# Fitting a minibinder to the loops of a YbhB/YbcL family protein

A leucine sits on a loop of our target, a YbhB/YbcL family Raf kinase inhibitor-like protein, offering a greasy handle in a site otherwise rich in prolines. The starting design, a 68-residue minibinder with three helices, leans on it from two of them. Every structure and outcome here is computed, with no binding measurement behind it.

Target sequence: MLRAALTVAGIVLAGASQPMALHSSDFPASGVIPLPSMATDCGGKNRSPALTWSNAPSGTRSFAIVMHDADAPISGGFYHWVVYNLPAGTQRLAAGVKLAPDQLGDTSLGKAAYYGPCPPPGPAHHYTIAVYALDFARISSSAPLTGPQLEARIGGHALTHATLQGTASHN

Starting binder: MTFEEFADENLAAEEYFNSYLRMFIREVDPDFDPDSDDGESRRRRREYQREFLELLYRQYLEYVEANR

Predicted complex (target, then binder):
């Protein structure tokens, strides 16, 4: 007996979600990171950028954020901001947000902080900010996580992520 | 790669590496002048250089493992 060959060609639109999106009111995607968000060594104010994200999937139990410069002449790049344990309802961080000690990991300088862009004189560097929607509620750690340590904990637990890229140069 | 190879790669781009080393020193010892040219300051700067390279090497190994 041959089965009726009506394949499921119907598109199920229910459950189709918009991709998670990440924006900043401080700069457009692929735009120049403003001076206040650059490190004081480069004449900035070392203020973390304002971030807003949307369309986090159902099942999100926490968020993490990583700001990374793969253009840095350091194997593995340079981690400027490492954030985790943001509650599932979080959809924004204000510019210069203060984070709790259990939410803030180490930069590549070994300090739990935001460290703004301050590339060496020369070509602009590209900085990628990623927000991860995670299927677990919390990381417990006796010490601040490094960027790579956080990325290892994220592993297969990211339901999705969104990125925002900006540039910075130093004369 | 080994620590010695990692250090050699970073130090080969000395001017760029020194920009990051200066930032590291400012974070860990803000009262130290990294541009001071006396012998004690040069010795301490070399110690900070090794500390920073060791820090970066640990993070590099973690990065490689996380991206395998």
């Amino acid at each position: 007996m041959l089965r009726a060959a009506l394949t499921v060609a119907g598109i199920v639109l229910a459950g189709a979600s918009q991709p998670m999106a990440l924006h900043s009111s401080d700069f457009p995607a692929s735009g120049v990171i403003p001076l206040p968000s650059m490190a004081t060594d480069c004449g900035g104010k070392n203020r973390s950028p304002a971030l807003t994200w949307s369309n986090a999937p159902s099942g999100t139990r926490s968020f993490a954020i990583v700001m990374h410069d793969a253009d840095a002449p350091i194997s593995g790049g340079f981690y400027h901001w490492v954030v985790y344990n943001l509650p599932a309802g979080t959809q924004r961080l204000a510019a210069g947000v203060k984070l709790a000690p259990d939410q803030l990991g180490d930069t590549s300088l070994g300090k739990a902080a935001y460290y703004g862009p301050c590339p060496p004189p020369g070509p602009a560097h590209h900085y990628t900010i990623a927000v991860y929607a995670l299927d677990f509620a919390r990381i417990s750690s006796s010490a601040p996580l490094t960027g790579p340590q956080l990325e290892a904990r994220i592993g297969g637990h990211a339901l999705t992520h969104a990125t925002l890229q900006g540039t910075a140069s130093h004369n | 790669m080994t620590f010695e190879e990692f250090a050699d790669e970073n130090l080969a781009a000395e001017e760029y590496f020194n920009s990051y080393l200066r930032m590291f020193i400012r974070e860990v010892d803000p009262d130290f002048d990294p541009d001071s040219d006396d012998g004690e300051s040069r010795r301490r700067r070399r110690e900070y250089q090794r500390e920073f390279l060791e820090l970066l090497y640990r993070q590099y190994l973690e990065y490689v493992e996380a991206n395998r």

The binder's second helix runs past target Pro73, Pro120 and that leucine, Leu109. Its third reaches from Leu109 to a short target helix carrying Pro148 and Ala152, while its first touches target Ser75. In each round, a script mutates the parent sequence, the best binder so far.

## Leu109 and the proline loop

Round 1 pairs Phe6Ala with Phe52His and gives a far poorer predicted binder. In the parent, these phenylalanines rest against target Ser75 and Leu109 respectively. The variant cannot be placed reliably on the target. Lost hydrophobic bulk is a plausible cause, though either mutation could be responsible.

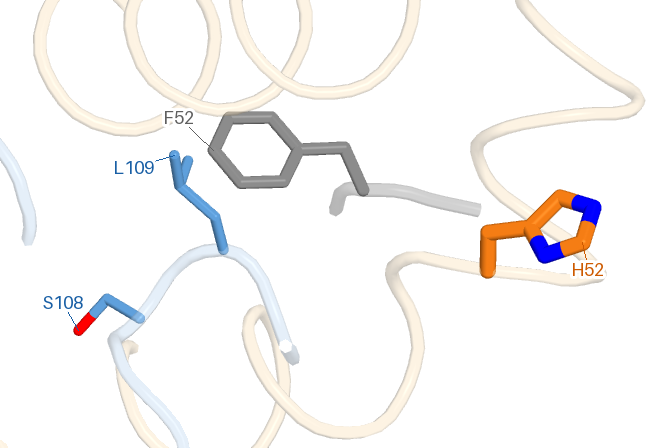
Phe52His, overlaid on the parent's pose near target Ser108 and Leu109, with the old side chain gray, the new one orange and target residues blue. The close-ups each come from a single predicted structure, whose polar contacts are dashed; the text counts only contacts that most of the models share.

In round 2, Glu27Asp comes out behind in the prediction. Glutamate lies against target Leu109 and Tyr115, whereas the shorter aspartate turns to target Lys111, forming a salt bridge and a backbone hydrogen bond. These apparently fail to repay the lost packing.

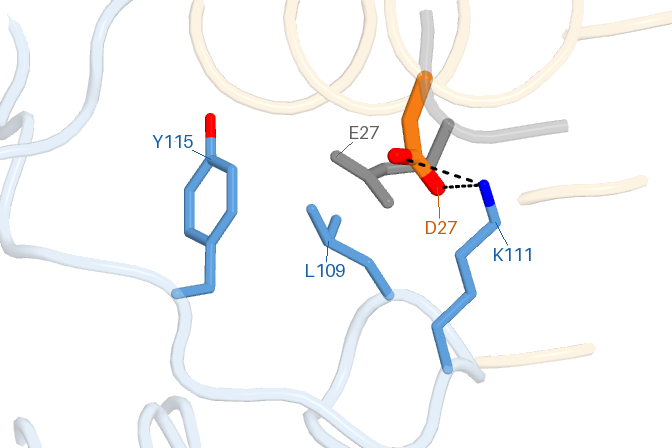
Glu27Asp beside target Leu109, Lys111 and Tyr115.

Round 3 brings Ser19Trp, which is expected to help. Serine reaches only target Pro120. Tryptophan spreads across target Cys118, Pro119, Pro120, Pro121 and His170, and hydrogen-bonds to the Cys118 backbone. Aromatic rings stack well on prolines, which probably explains the gain. This variant becomes the parent.

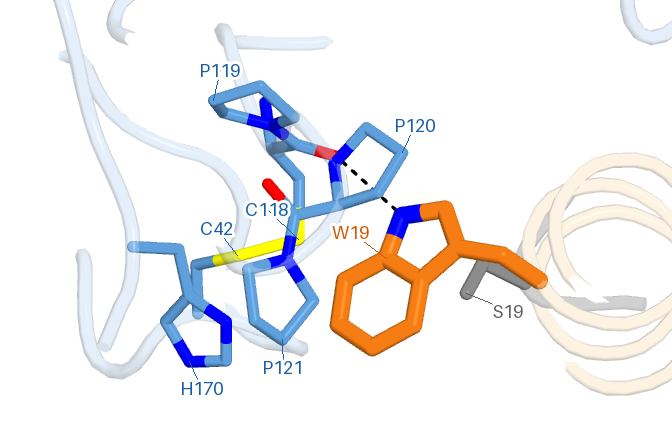
Ser19Trp with target Cys118, Pro119, Pro120, Pro121 and His170.

## Asp41, Lys111 and the short helix

Arg26Asp and Phe52Met, in round 4, make a poorer predicted binder. Arginine lies against target Asp41, so the swap brings two negative charges together. Methionine, meanwhile, loses phenylalanine's steady contact with target Leu109. Both look unfavorable, but their effects cannot be separated.

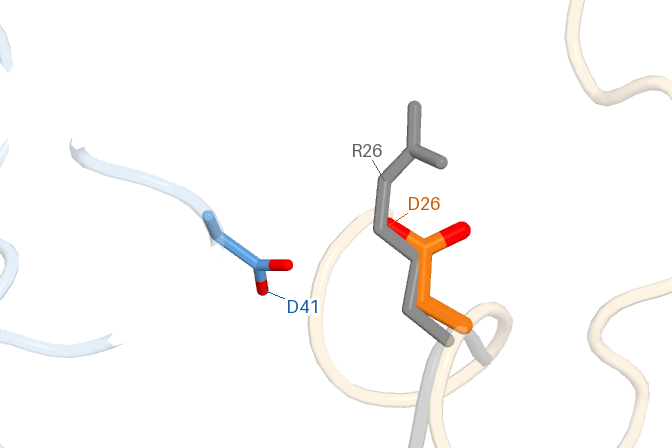
Arg26Asp next to target Asp41.

Round 5, Val28Glu, leaves the prediction essentially level, so the parent stays. Valine has no lasting contact with the target, while glutamate forms a salt bridge with target Lys111. Such pairs often earn little when water competes for both charges.

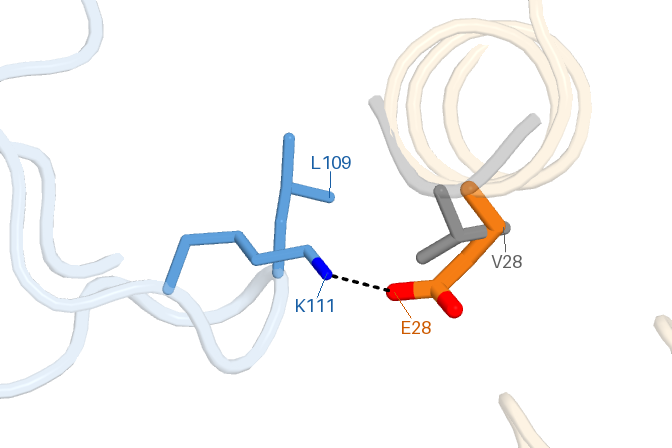
Val28Glu near target Leu109 and Lys111.

With Arg26Gln and Glu62Leu, round 6 falls far behind in the prediction. No dependable binding pose emerges. Glutamine removes the positive charge beside target Asp41, and leucine cannot reproduce glutamate's hydrogen bonds to target Thr146 and Gln149. Either loss, or both, may matter.

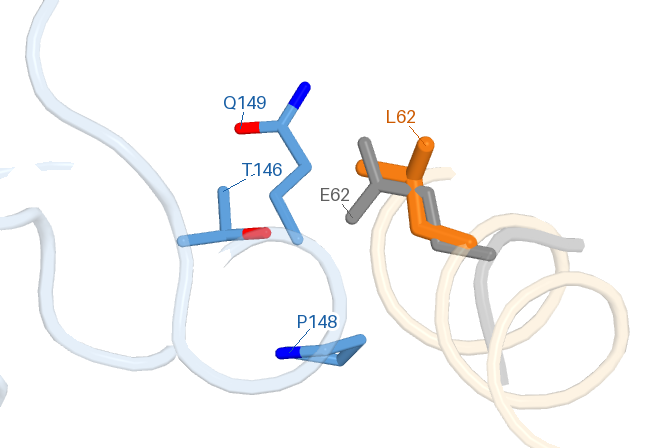
Glu62Leu with target Thr146, Pro148 and Gln149.

Round 7 combines Val28Gln and Phe52Val, a pair expected to hurt. Position 28 makes no regular contact before or after, while valine at 52 only grazes target Leu109, where phenylalanine packs. The thinner cover over that leucine is the likelier cause, although it is not tested alone.

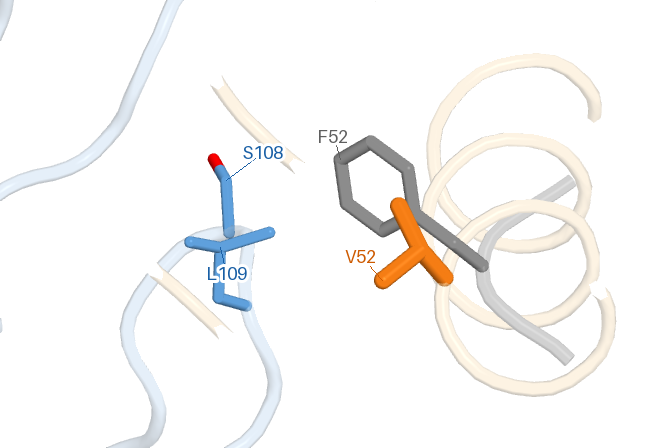
Phe52Val beside target Ser108 and Leu109.

Ala66Asp yields a poorer predicted binder in round 8. Alanine just brushes target Pro148. Aspartate reaches target Ala152 and hydrogen-bonds to its backbone, but also presses against the negatively charged target Glu151. Repulsion may outweigh the new bond.

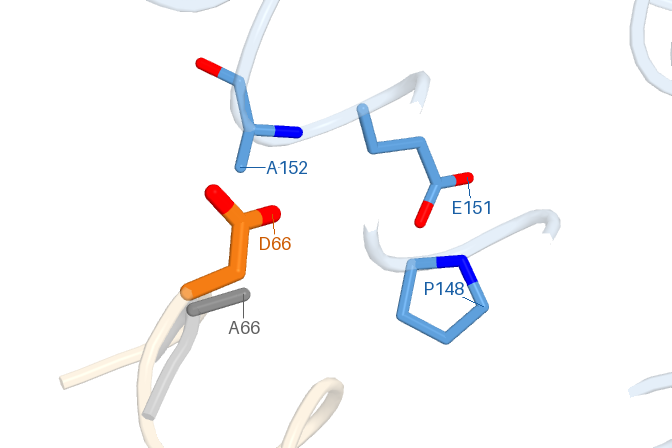
Ala66Asp among target Pro148, Glu151 and Ala152.

The prediction hardly moves for Val28Ala in round 9, and the parent is kept. Alanine skims target Lys111, where valine has no steady partner. Position 28 seems to contribute little.

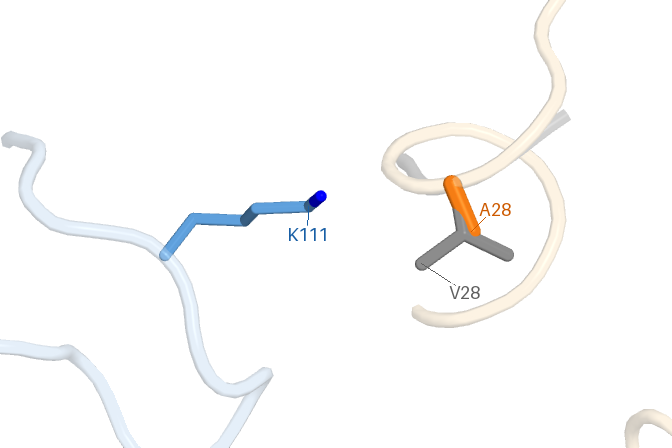
Val28Ala near target Lys111.

Round 10 makes Phe24Tyr, Val28Phe and Leu55Val together, for a predicted draw that leaves the parent in place. Tyrosine keeps position 24's contact with target Leu109, and the new phenylalanine meets target Lys111. At 55, valine loosens leucine's hold on target Leu109 and Gly110. The changes may cancel out, or each may be minor.

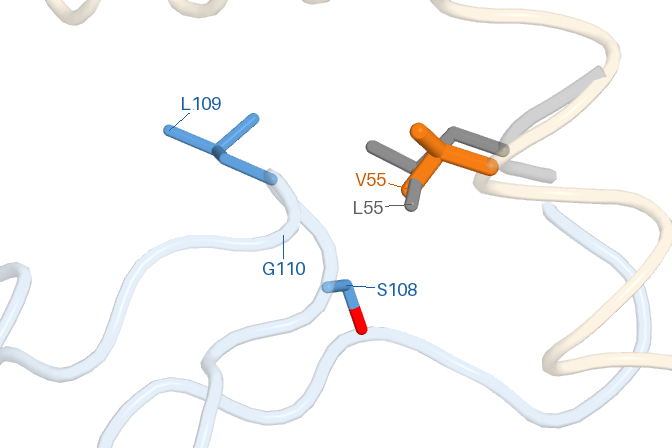
Leu55Val beside target Ser108, Leu109 and Gly110.

## Around Pro73, Pro120 and Tyr115

In round 11, Tyr16Asp with Ala66Val comes out ahead in the prediction. Aspartate touches target Pro73 and Pro120, as tyrosine does. Valine goes beyond alanine's light touch on target Pro148 to pack against Glu151 and Ala152, without adding a charge. Elsewhere, binder Phe6 regains contact with target Ser75 and binder Asn10 hydrogen-bonds to it. The credit cannot be divided, and both mutations enter the parent.

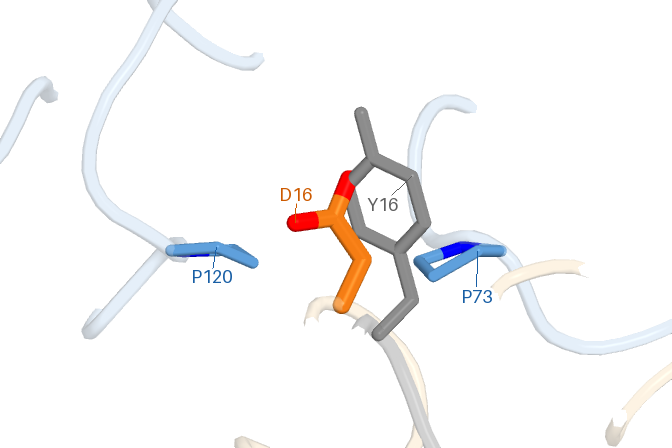
Tyr16Asp with target Pro73 and Pro120.

Met23Phe, in round 12, is expected to hurt badly. Methionine fits among target Phe78, Leu109 and Tyr115, but with phenylalanine the complex has no trustworthy pose. A rigid ring may be too bulky for a space that a flexible chain can thread.

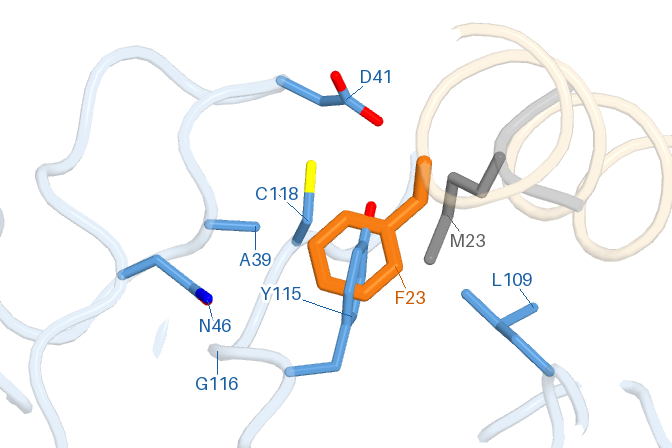
Met23Phe overlaid on the parent's pose, near target Asp41, Leu109, Tyr115 and Cys118.

Round 13 tests Tyr20Ala, a much poorer predicted binder. Tyrosine nestles among target Ala72, Pro73, Ile74, Phe78 and Pro120, while alanine scarcely reaches target Ile74 and Leu109. Binder Asn10 also loses its bonds to target Ser75. The tyrosine appears to be a central anchor.

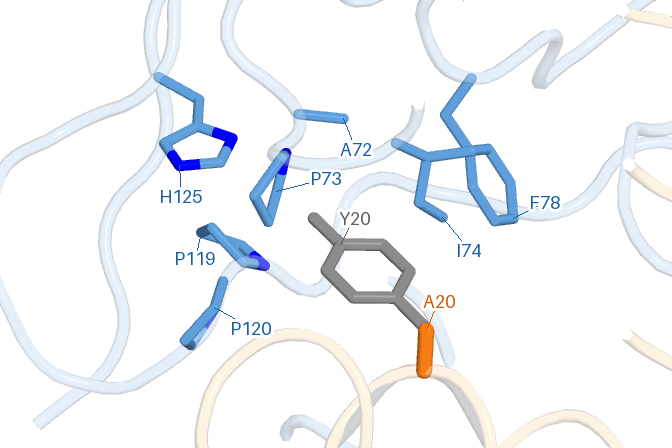
Tyr20Ala amid target Ala72, Pro73, Ile74, Phe78 and Pro120.

Round 14 restores two starting residues through Asp16Tyr and Trp19Ser, and comes out behind in the prediction. Position 16 keeps its proline partners, but serine gives up tryptophan's backbone bond and broad coverage, retaining only target Pro120. That agrees with round 3, although position 16 may contribute too.

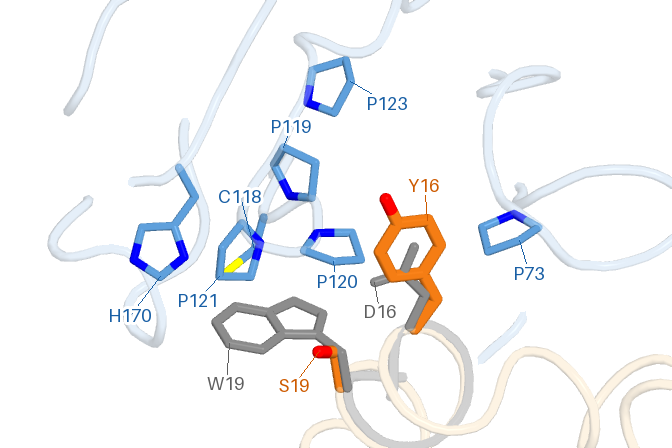
Trp19Ser and Asp16Tyr with target Pro73, Cys118, Pro119, Pro120, Pro121 and His170.

Predicted binding is about unchanged by Met23Gln in round 15, so methionine stays. Glutamine gives up contact with target Phe78 and Leu109 but hydrogen-bonds to target Tyr115 and the Cys118 backbone. A slender polar chain can apparently substitute when it finds partners.

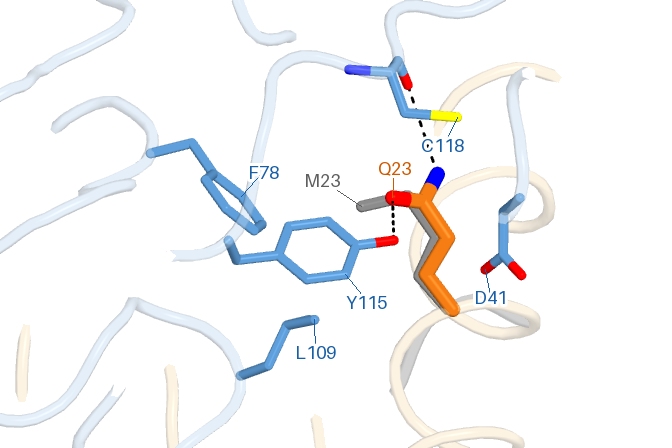
Met23Gln among target Phe78, Leu109, Tyr115 and Cys118.

## The Leu109 loop and Tyr79

Round 16 introduces Glu27Gln, Tyr63Phe and Asn67His, producing a better predicted binder. Where glutamate simply rests on target Leu109, glutamine hydrogen-bonds to its backbone and lies against target Lys111. Phenylalanine keeps tyrosine's contacts with target Gly76, Tyr79 and Pro148. Histidine brushes target Tyr79 and Glu151, where asparagine has no steady contact. Glutamine's amide can donate a bond that glutamate cannot, an appealing explanation, but no mutation is isolated. All three join the parent.

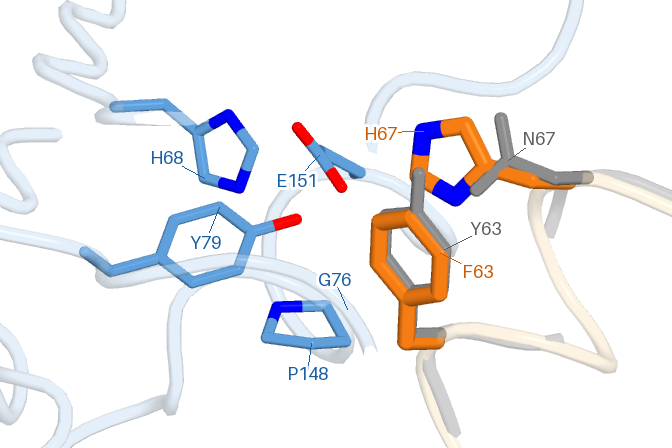
Tyr63Phe and Asn67His near target Gly76, Tyr79, Pro148 and Glu151.

Gln27Pro drops far behind in the round 17 prediction. The variant finds no convincing position on the target. Proline cannot make glutamine's bond to the target Leu109 backbone, and it probably distorts the binder's second helix as well.

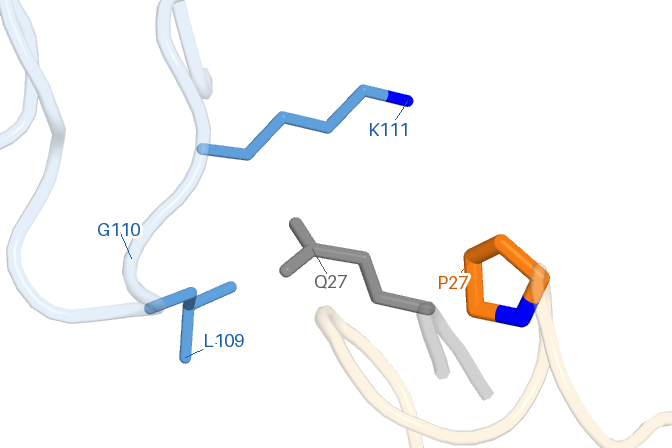
Gln27Pro overlaid on the parent's pose, beside target Leu109, Gly110 and Lys111.

Round 18's Phe52Gln and Phe63Tyr are together expected to hurt. Glutamine makes only glancing contact with target Leu109, while tyrosine retains phenylalanine's partners at 63. Suspicion again falls on losing the ring at 52, though the added hydroxyl could also carry a cost.

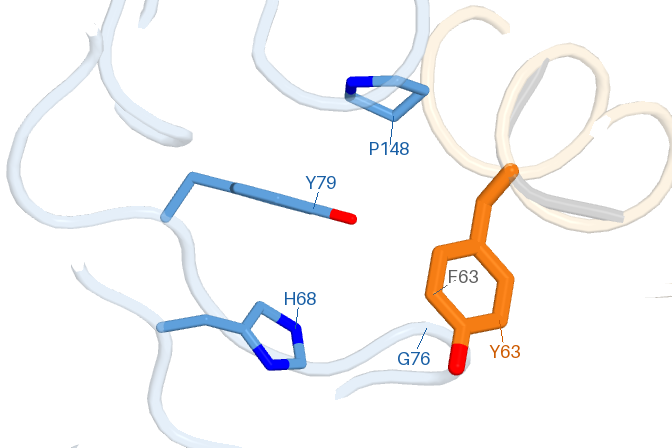
Phe63Tyr with target His68, Gly76, Tyr79 and Pro148.

In round 19, Met23Leu plus Phe63Asn gives a poorer predicted binder. Leucine keeps methionine's contacts with target Tyr115 and Cys118 but exchanges Leu109 for Asp41. Asparagine retains target Pro148 while losing Gly76 and Tyr79. Both give up hydrophobic packing, so either could explain the decline.

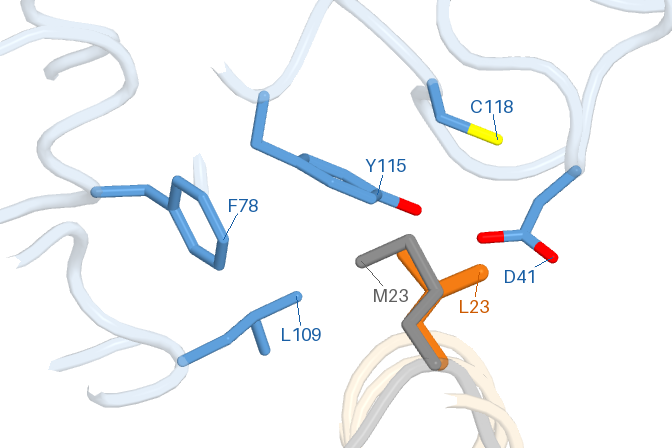
Met23Leu among target Asp41, Phe78, Leu109, Tyr115 and Cys118.

## What this surface asks of a binder

The best design is the one from round 16, carrying Tyr16Asp, Ser19Trp, Glu27Gln, Tyr63Phe, Ala66Val and Asn67His. It is a far better predicted binder than the start, and its interface is modelled with confidence.

Final binder: MTFEEFADENLAAEEDFNWYLRMFIRQVDPDFDPDSDDGESRRRRREYQREFLELLYRQYLEFVEVHR

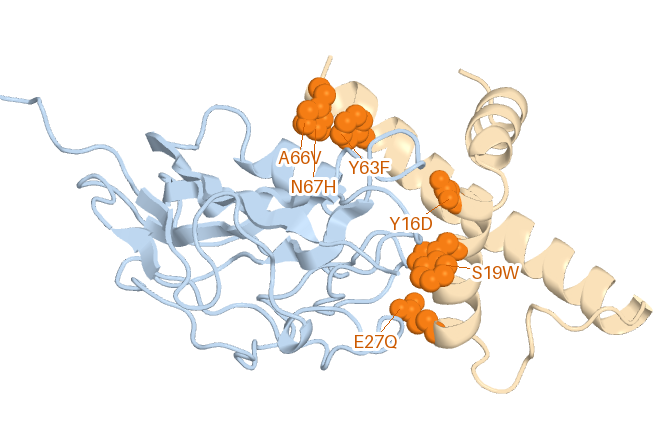
The final complex, with the target pale blue, the binder pale orange and side chains that differ from the start as orange spheres.

The predictions most clearly favor two aromatics on the binder's second helix: Trp19 across the target's Pro119 to Pro121 loop, and Tyr20 against target Pro73, Ile74 and Phe78. Nearby, binder position 23 suits a slender, flexible methionine or glutamine. Position 28 appears tolerant, and a salt bridge from there to target Lys111 brings no clear predicted gain.

Evidence from combined mutations is less certain. It favors binder Phe52 over target Leu109, Gln27 bonding to that loop's backbone, an aromatic ring at 63 against target Tyr79, and a small hydrophobe such as valine at 66. It also supports keeping binder Arg26 opposite target Asp41, and Glu62 bonded to target Thr146 and Gln149.

The predictions argue against shrinking the aromatic anchors, putting phenylalanine at binder position 23, or using proline or aspartate at 27. They also disfavor aspartate at 66 beside target Glu151 and, more tentatively, at 26 beside target Asp41.